# Reading an antibody interface, change by change

The target is a regulator of ribonuclease activity B domain-containing protein from Gammaproteobacteria.

Target sequence: MTLPNDENGSVLAEMQAAGIDLSQPIIVEFFQLFEQQENANALAQHLTDSEMDVKVNVHPDQTPNVWDVDCQIEMIPSYDNIIAMEETFEQLARKFDGYNDGWGVHYA

Starting antibody Fv, numbered sequentially along each chain: VH: EVQLQQSGPELVKPGASVKISCKASGYSFKAFNMNWVKQSHGKNLEWIGLINGKNGETRYNQKFKGKATLTVDKSSRTAYMELLSLTSEDSAVYYCARSLPLLYILNVWGAGTTVTVSS VL: DIQMTQTTSSLSASLGDRVTISCRASQDISNRLHWYQQKPDGTVNLLIFYASSLQSGVPSRFSGSGSGTDYSLTISNLEQEDIATYFCQQGLSLPLTFGGGTKLEIK

The two are predicted to dock like this:
């Protein structure tokens, strides 16, 4: 499997070098930010009503008037799967006036 | 393009404190730890500690507990390090450097902030 | 704490040479060994992670090897831009620790 030389590819390369099997499912977390709580809750409700098997957590950020939406998905963390999921969440966040804030691996 | 932009040089008096910053861009701030590294006289590198960009959890080198305090501001994607009770031994270049949690590879470094403690 | 030792503090070589910089850990670090290049202007870049993996954008003349406690960075076909100080770092346990550095100069 060839990993691209962009930021996502570099992150996956570090995980692979550390012995994480990128062909097996892991818990990946996708982050969104909102400036209104009702919009964060609307995204969370939309995901709950959807066919996506996602664990959603909405909570206030340390920054005043900001709300986090953290979306945990068990998935195979291939480069293409990460890109596809980022695009999905980009469109969903924009629909509810939020912003993507990246992704990470959930370690616990 | 991932970048860590550090604040400018500081000239400070013994006994004072200083707070230096590291503004991140081009990556998911919440997905990484920010590390701080001290370099004395262009030589030895010493790891000071790290702070998680998502939850602000910190880990310190025991040598720097009581000397350094790490914080983050997620909305501005900025990490801070405050150095207390400065002495001439604190004169150094201080780097921020990011790592994935638990992997401890310092994959992007800031340009460094020179702190000079005048005696 | 895990001590990292680079016994050679400075090294002179000619353009085109092959140089090897050694790094020893005080205990087995299971390939959690990373190499950094610090240019004379202070700029620090990751070269090699996890003992032998080449960071994106780093020239292929850089390579890493070793296991257990003994690790090496090799630069083949030395170029002028390779004038720098090279540091190893263990990533097995906190506190993270660095070797003392090897300063490379070109004759």
């Amino acid at each position: 499997m060839t990993l691209p030389n962009d930021e996502n590819g570099s992150v996956l390369a570090e995980m692979q070098a550390a012995g994480i099997d990128l062909s097996q499912p892991i818990i990946v977390e996708f982050f969104q930010l909102f400036e209104q709580q009702e919009n964060a809750n609307a995204l969370a409700q939309h995901l709950t009503d959807s066919e996506m098997d996602v664990k959603v957590n909405v909570h206030p950020d340390q920054t005043p008037n900001v709300w986090d939406v953290d979306c945990q998905i068990e998935m195979i963390p291939s480069y293409d799967n990460i890109i596809a999921m980022e695009e999905t969440f980009e469109q969903l966040a924009r629909k509810f006036d939020g912003y993507n804030d990246g992704w990470g691996v959930h370690y616990a | 393009e991932v970048q860590l932009q550090q604040s400018g040089p500081e000239l400070v008096k013994p006994g004072a404190s200083v707070k230096i910053s590291c503004k991140a861009s081009g990556y998911s701030f919440k997905a990484f730890n920010m590390n701080w590294v001290k370099q004395s006289h262009g030589k030895n590198l010493e790891w000071i500690g790290l702070i998680n960009g998502k939850n602000g959890e910190t880990r310190y080198n025991q040598k720097f507990k009581g000397k350094a305090t790490l914080t983050v501001d997620k909305s501005s994607r900025t990490a801070y390090m405050e150095l207390l009770s400065l002495t001439s031994e604190d004169s150094a270049v201080y780097y921020c450097a990011r790592s994935l949690p638990l992997l401890y590879i310092l994959n992007v470094w800031g340009a460094g902030t020179t702190v000079t403690v005048s005696s | 704490d895990i001590q990292m030792t680079q016994t050679t503090s400075s090294l002179s070589a000619s353009l085109g040479d092959r140089v090897t910089i050694s790094c020893r850990a005080s205990q087995d670090i299971s390939n959690r060994l990373h190499w950094y290049q610090q240019k004379p202007d202070g700029t620090v870049n990751l070269l090699i992670f996890y003992a032998s993996s080449l960071q994106s954008g780093v020239p292929s003349r850089f390579s890493g090897s070793g296991s257990g406690t003994d690790y090496s960075l090799t630069i083949s076909n030395l170029e002028q831009e390779d004038i720098a100080t090279y540091f190893c770092q263990q990533g097995l346990s906190l506190p993270l620790t660095f070797g003392g550095g090897t300063k490379l100069e070109i004759k």

All structures and binding effects here are model predictions, and experiments might show otherwise.

## Mutant 1

Serine in place of heavy Asn107, in CDR-H3, is predicted to be advantageous. Asparagine hydrogen-bonds to and rests against Glu14, on a target helix, whereas serine hardly reaches it. Lost contacts do not explain a gain, but a smaller side chain may fit more easily. Ser107 is carried forward.

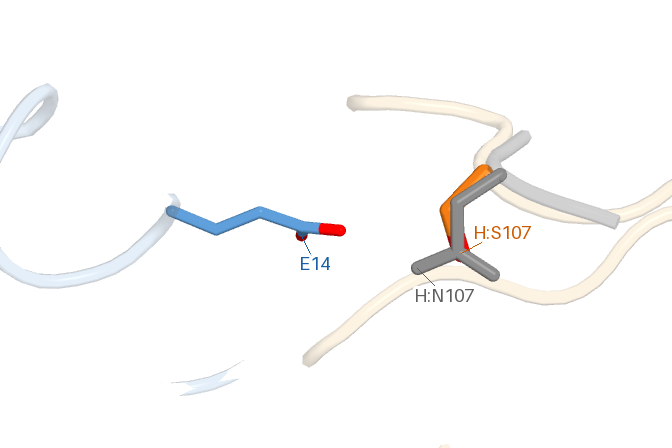
Serine in place of heavy Asn107 near target Glu14, with the old side chain gray, the new one orange and the target blue. Each close-up shows one of several predicted models, with close polar atoms joined by dashes; the discussion ignores those that don't recur across predictions.

## Mutant 2

Proline in place of heavy Ile105 (CDR-H3), with threonine in place of light Ser52 (CDR-L2), is predicted to be harmless but no better. Proline lies against target Glu14 as isoleucine does, and neither residue at light 52 engages the target consistently. Neither change is kept.

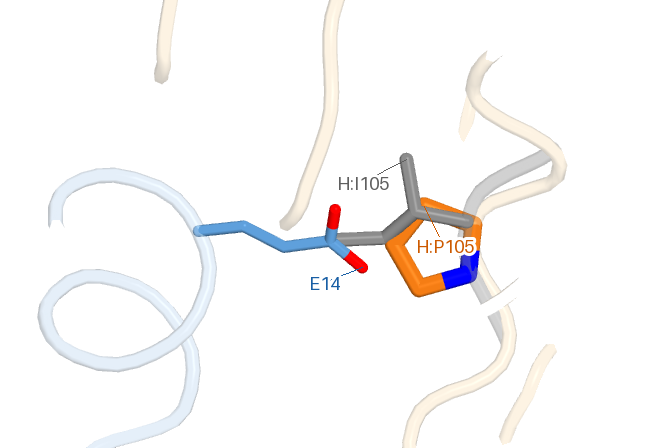
Proline in place of heavy Ile105, beside target Glu14.

## Mutant 3

Tyrosine in place of heavy Leu102, in CDR-H3, is predicted to be tolerated, matching the best design so far. Both side chains lean on target Tyr107, so an aromatic ring seems to serve about as well as an aliphatic group. Leucine stays.

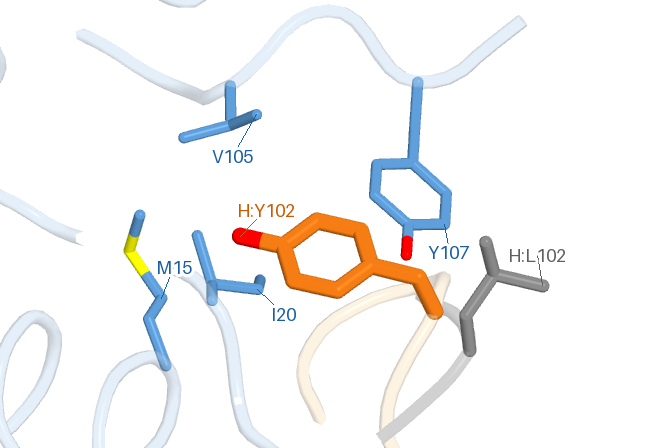
Tyrosine in place of heavy Leu102, with target Met15, Ile20, Val105 and Tyr107.

## Mutant 4

With threonine in place of heavy Leu102 and tyrosine in place of heavy Ile105, the antibody is expected to be a weaker binder. Tyr105 adds a hydrogen bond to target Glu14, but the short Thr102 only grazes target Tyr107, and heavy Leu103 loses target Glu14 and Met15. Reduced packing may outweigh the new bond. The pair is dropped.

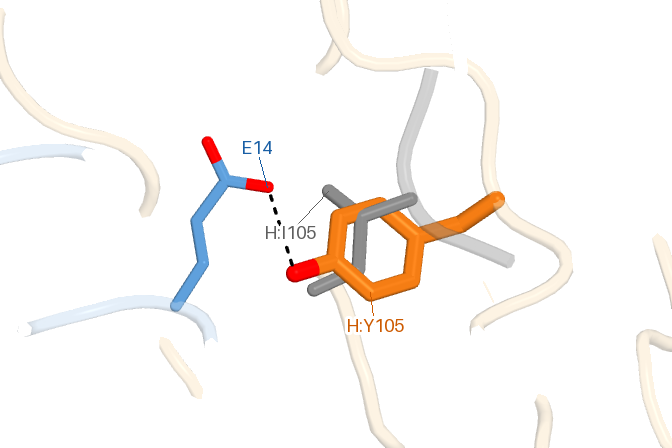
Tyrosine in place of heavy Ile105, beside target Glu14.

## Mutant 5

Alanine in place of heavy Pro101 and asparagine in place of heavy Ile105, both in CDR-H3, are together predicted to be helpful. Position 101 has no lasting target contact before or after. At 105, nonpolar contact with target Glu14 gives way to a hydrogen bond. An amide suits a carboxylate, though removing proline could also relax the loop, so the credit cannot be divided. Both join the best design so far.

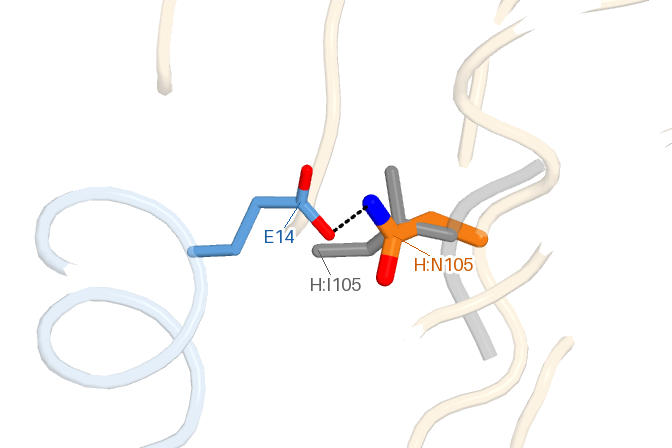
Asparagine in place of heavy Ile105, beside target Glu14.

## Mutant 6

Threonine in place of heavy Ser107, with aspartate in place of light Tyr50 (CDR-L2), is predicted to be severely damaging. Beforehand, serine skims target Glu14 and tyrosine covers target Ala17 and Ala18. The mutant has no reliable modelled pose, so its contacts are unknown. A charge facing these alanines, or branching at 107, could be responsible. Both changes are discarded.

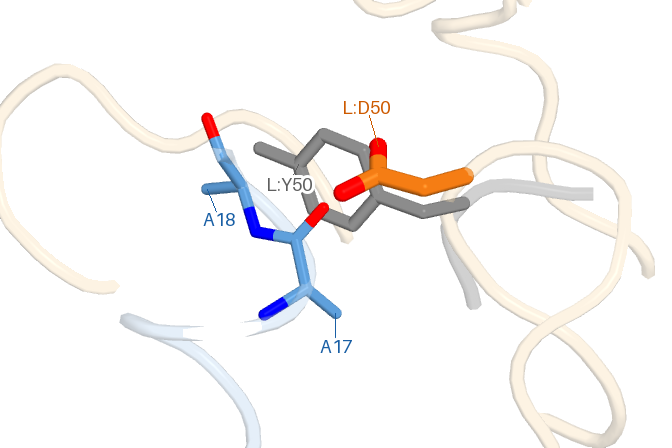
Aspartate in place of light Tyr50, with target Ala17 and Ala18.

## Mutant 7

Phenylalanine in place of heavy Lys30 (CDR-H1) and histidine in place of heavy Arg98 (CDR-H3) are jointly predicted to be very harmful. Lysine lies against target Phe31 and pairs with target Asp68 and Asp101, while arginine pairs with target Glu7. The mutant cannot be placed with confidence, plausibly because this acidic surface needs the positive charges. Neither change is kept.

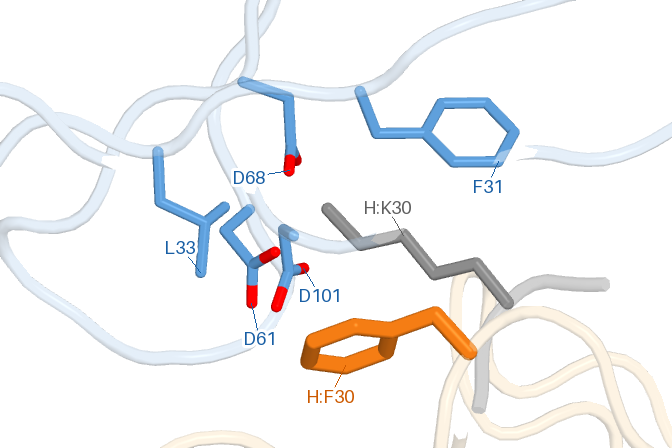
Phenylalanine in place of heavy Lys30, with target Phe31, Leu33, Asp61, Asp68 and Asp101.

## Mutant 8

Threonine in place of heavy Leu100, in CDR-H3, is expected to give a much weaker binder. Leucine's hydrophobic contact with target Val11 is traded for a hydrogen bond to target Glu14, and heavy Asn105 loses its own bond to that glutamate. The new bond apparently cannot repay these losses, so leucine stays.

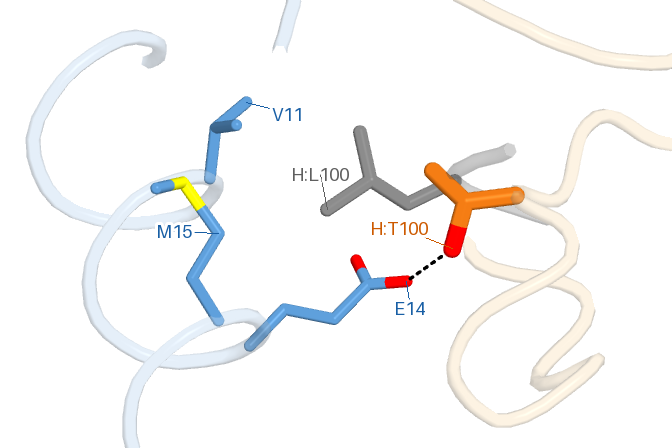
Threonine in place of heavy Leu100, with target Val11, Glu14 and Met15.

## Mutant 9

Tyrosine in place of heavy Phe32 (CDR-H1), with tryptophan in place of light Tyr50, is predicted to be highly damaging. Phenylalanine only brushes target Glu7 and Val11, whereas tyrosine hydrogen-bonds to Glu7. Tryptophan still covers target Ala17 and Ala18. Heavy Asn105 loses its bond to target Glu14, but the contacts hardly explain so large a decline. The pair is dropped.

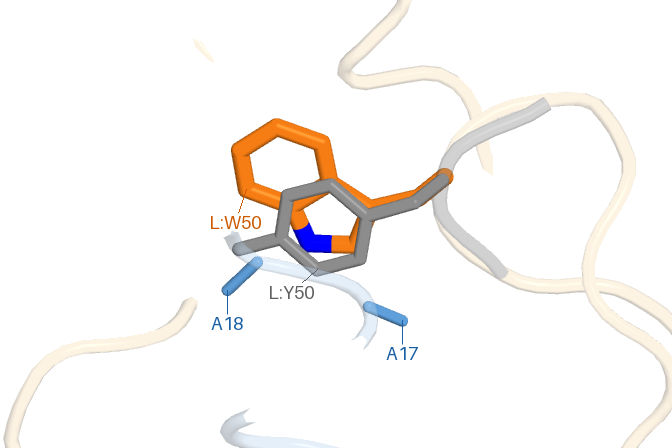
Tryptophan in place of light Tyr50, with target Ala17 and Ala18.

## Mutant 10

A far weaker binder is expected from proline in place of heavy Leu103 (CDR-H3) and asparagine in place of light Tyr50. Leucine touches target Glu14 and Ala18, while proline sits on Ala17 and Ala18. Asparagine exchanges tyrosine's packing on those alanines for a hydrogen bond to the Ala17 backbone. Heavy Leu100 and Leu102 also lose target Val11 and Tyr107, respectively, suggesting an unfavorable rearrangement. Neither change survives.

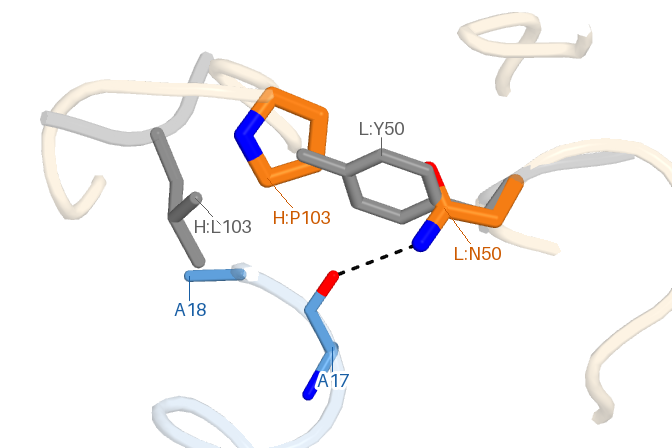
Proline in place of heavy Leu103 and asparagine in place of light Tyr50, by target Ala17 and Ala18, with the old binder overlaid on the new pose.

## Mutant 11

Glycine in place of heavy Ala31 (CDR-H1), with aspartate in place of heavy Asn52 (CDR-H2), is expected to make a stronger binder. Position 31 stays at the fringe of target Phe31, Trp103 and Gly104. Asn52 has no regular partner, but aspartate hydrogen-bonds to target His106, a natural match for a carboxylate. Heavy Lys54 also settles against target Glu29 and His106, while losing its salt bridge to Asp70. The new bond is a plausible cause, though glycine may contribute. Both are carried forward.

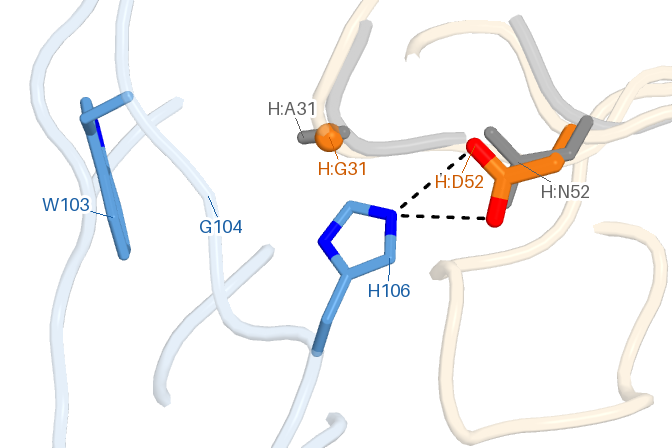
Glycine in place of heavy Ala31 and aspartate in place of heavy Asn52, with target Trp103, Gly104 and His106.

## Mutant 12

Proline in place of heavy Ala101, with valine in place of heavy Asn105, is predicted to be harmful. Alanine now rests on target His106, a contact proline lacks, and heavy Leu102 loses target Val105 and His106. Valine touches target Glu14 but cannot supply asparagine's hydrogen bond. Either change could account for the decline, and both are discarded.

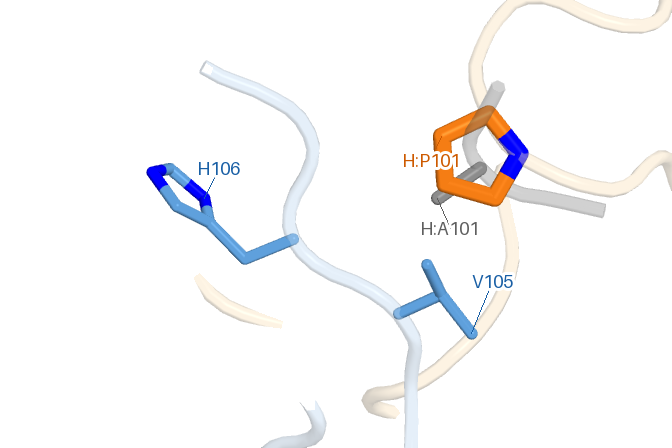
Proline in place of heavy Ala101, with target Val105 and His106.

## Mutant 13

Isoleucine in place of heavy Ser107 is predicted to be severely damaging. Serine makes only glancing contact with target Glu14, yet its replacement leaves no dependable pose. Together with the asparagine and threonine mutants, this suggests little room for bulk or branching here. Serine stays.

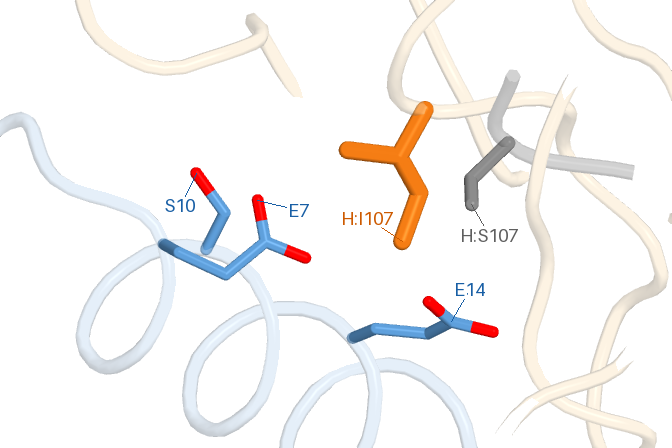
Isoleucine in place of heavy Ser107, with target Glu7, Ser10 and Glu14.

## Mutant 14

With tryptophan in place of heavy Asp52 and asparagine in place of light Ser56 (CDR-L2), a weaker binder is expected. Asparagine touches target Asn5 and hydrogen-bonds to target Ser10, both of which serine scarcely reaches. Tryptophan, however, gives up the bond to target His106, and heavy Lys54 loses its packing there and on target Glu29. These losses probably dominate. The pair is dropped.

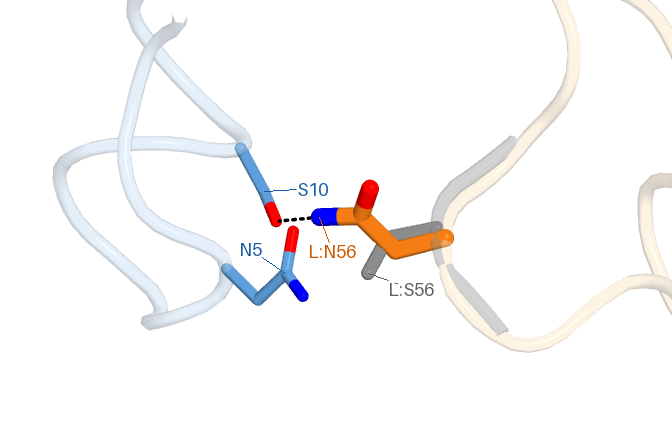
Asparagine in place of light Ser56, with target Asn5 and Ser10.

## Mutant 15

Arginine in place of light Tyr50 is predicted to be very harmful. It still touches target Ala18, but replaces packing on Ala17 with a bond to that residue's backbone. Heavy Asp52 and Ala101 lose target His106, and heavy Leu100 loses target Val11. This isolated change suggests that tyrosine helps seat the whole antibody, and it stays.

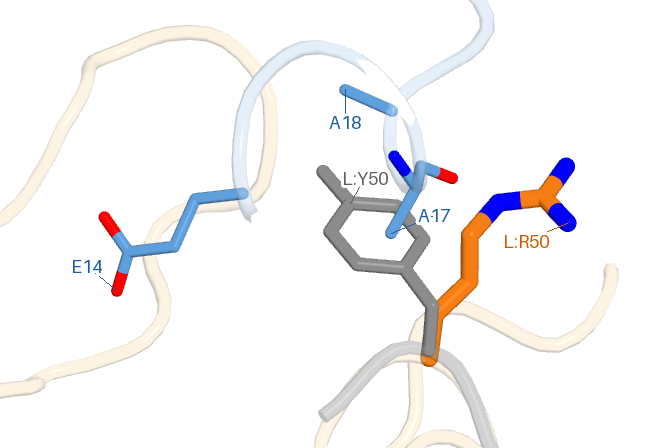
Arginine in place of light Tyr50, with target Glu14, Ala17 and Ala18.

## Mutant 16

Arginine in place of heavy Lys30, with asparagine in place of heavy Arg98, is expected to yield a much weaker binder. Arg30 keeps target Phe31 and Asp101 and adds backbone bonds to Asp101 and Trp103, but lacks lysine's bridge to Asp68. Asn98 forfeits the bridge to target Glu7, and heavy Asp52 loses target His106. Lost charge pairing may explain the result, though neither change is tested alone. Neither is kept.

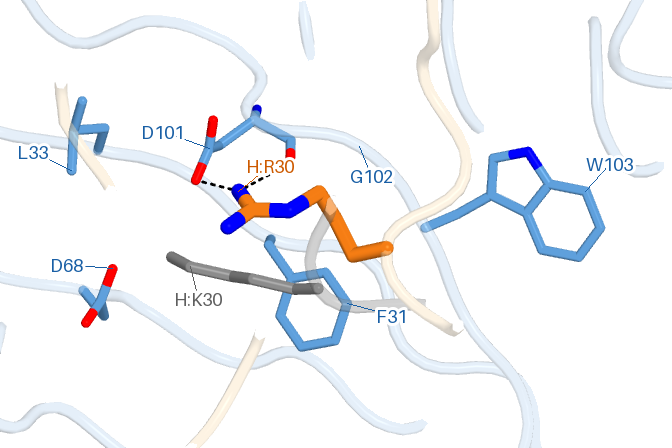
Arginine in place of heavy Lys30, with target Phe31, Leu33, Asp68, Asp101, Gly102 and Trp103.

## What this target wants

Mutant 11 is the best design overall, expected to be a much stronger binder than the starting antibody. Its modelled interface is confident, and it differs from the start at heavy Gly31, Asp52, Ala101, Asn105 and Ser107.

Final sequence: VH: EVQLQQSGPELVKPGASVKISCKASGYSFKGFNMNWVKQSHGKNLEWIGLIDGKNGETRYNQKFKGKATLTVDKSSRTAYMELLSLTSEDSAVYYCARSLALLYNLSVWGAGTTVTVSS VL: DIQMTQTTSSLSASLGDRVTISCRASQDISNRLHWYQQKPDGTVNLLIFYASSLQSGVPSRFSGSGSGTDYSLTISNLEQEDIATYFCQQGLSLPLTFGGGTKLEIK

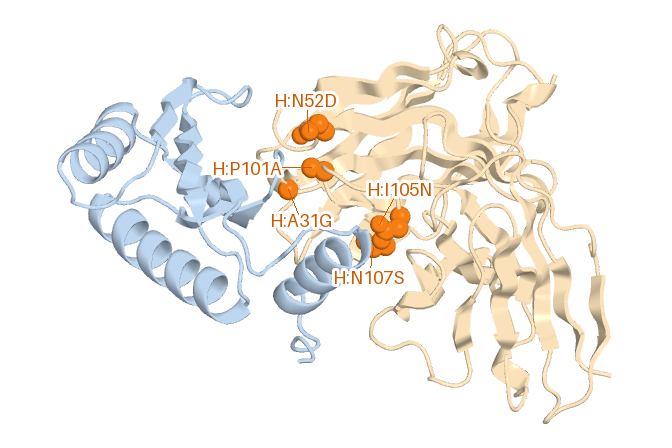
The whole final complex, with the target pale blue, the antibody pale orange and side chains that differ from the start as orange spheres.

Along the target helix, the predictions favor hydrophobic cover: heavy Leu100 on target Val11, heavy Leu103 on Glu14 and Ala18, and light Tyr50 on Ala17 and Ala18. Heavy 102 accepts leucine or tyrosine, while heavy 107 does best with a small serine.

They also favor compact polar partners, heavy Asn105 for target Glu14 and heavy Asp52 for target His106, though these arrive paired with the small heavy Ala101 and Gly31, respectively.

The target's acidic residues appear to want positive charges: heavy Lys30 for Asp68 and Asp101, and heavy Arg98 for Glu7. Heavy Lys54, Lys74 and Arg77 form further salt bridges but are never varied.

The predictions argue against bulk or branching at heavy 107, replacing light Tyr50, changing heavy Lys30 and Arg98 together, and giving up hydrophobic packing merely to add a hydrogen bond.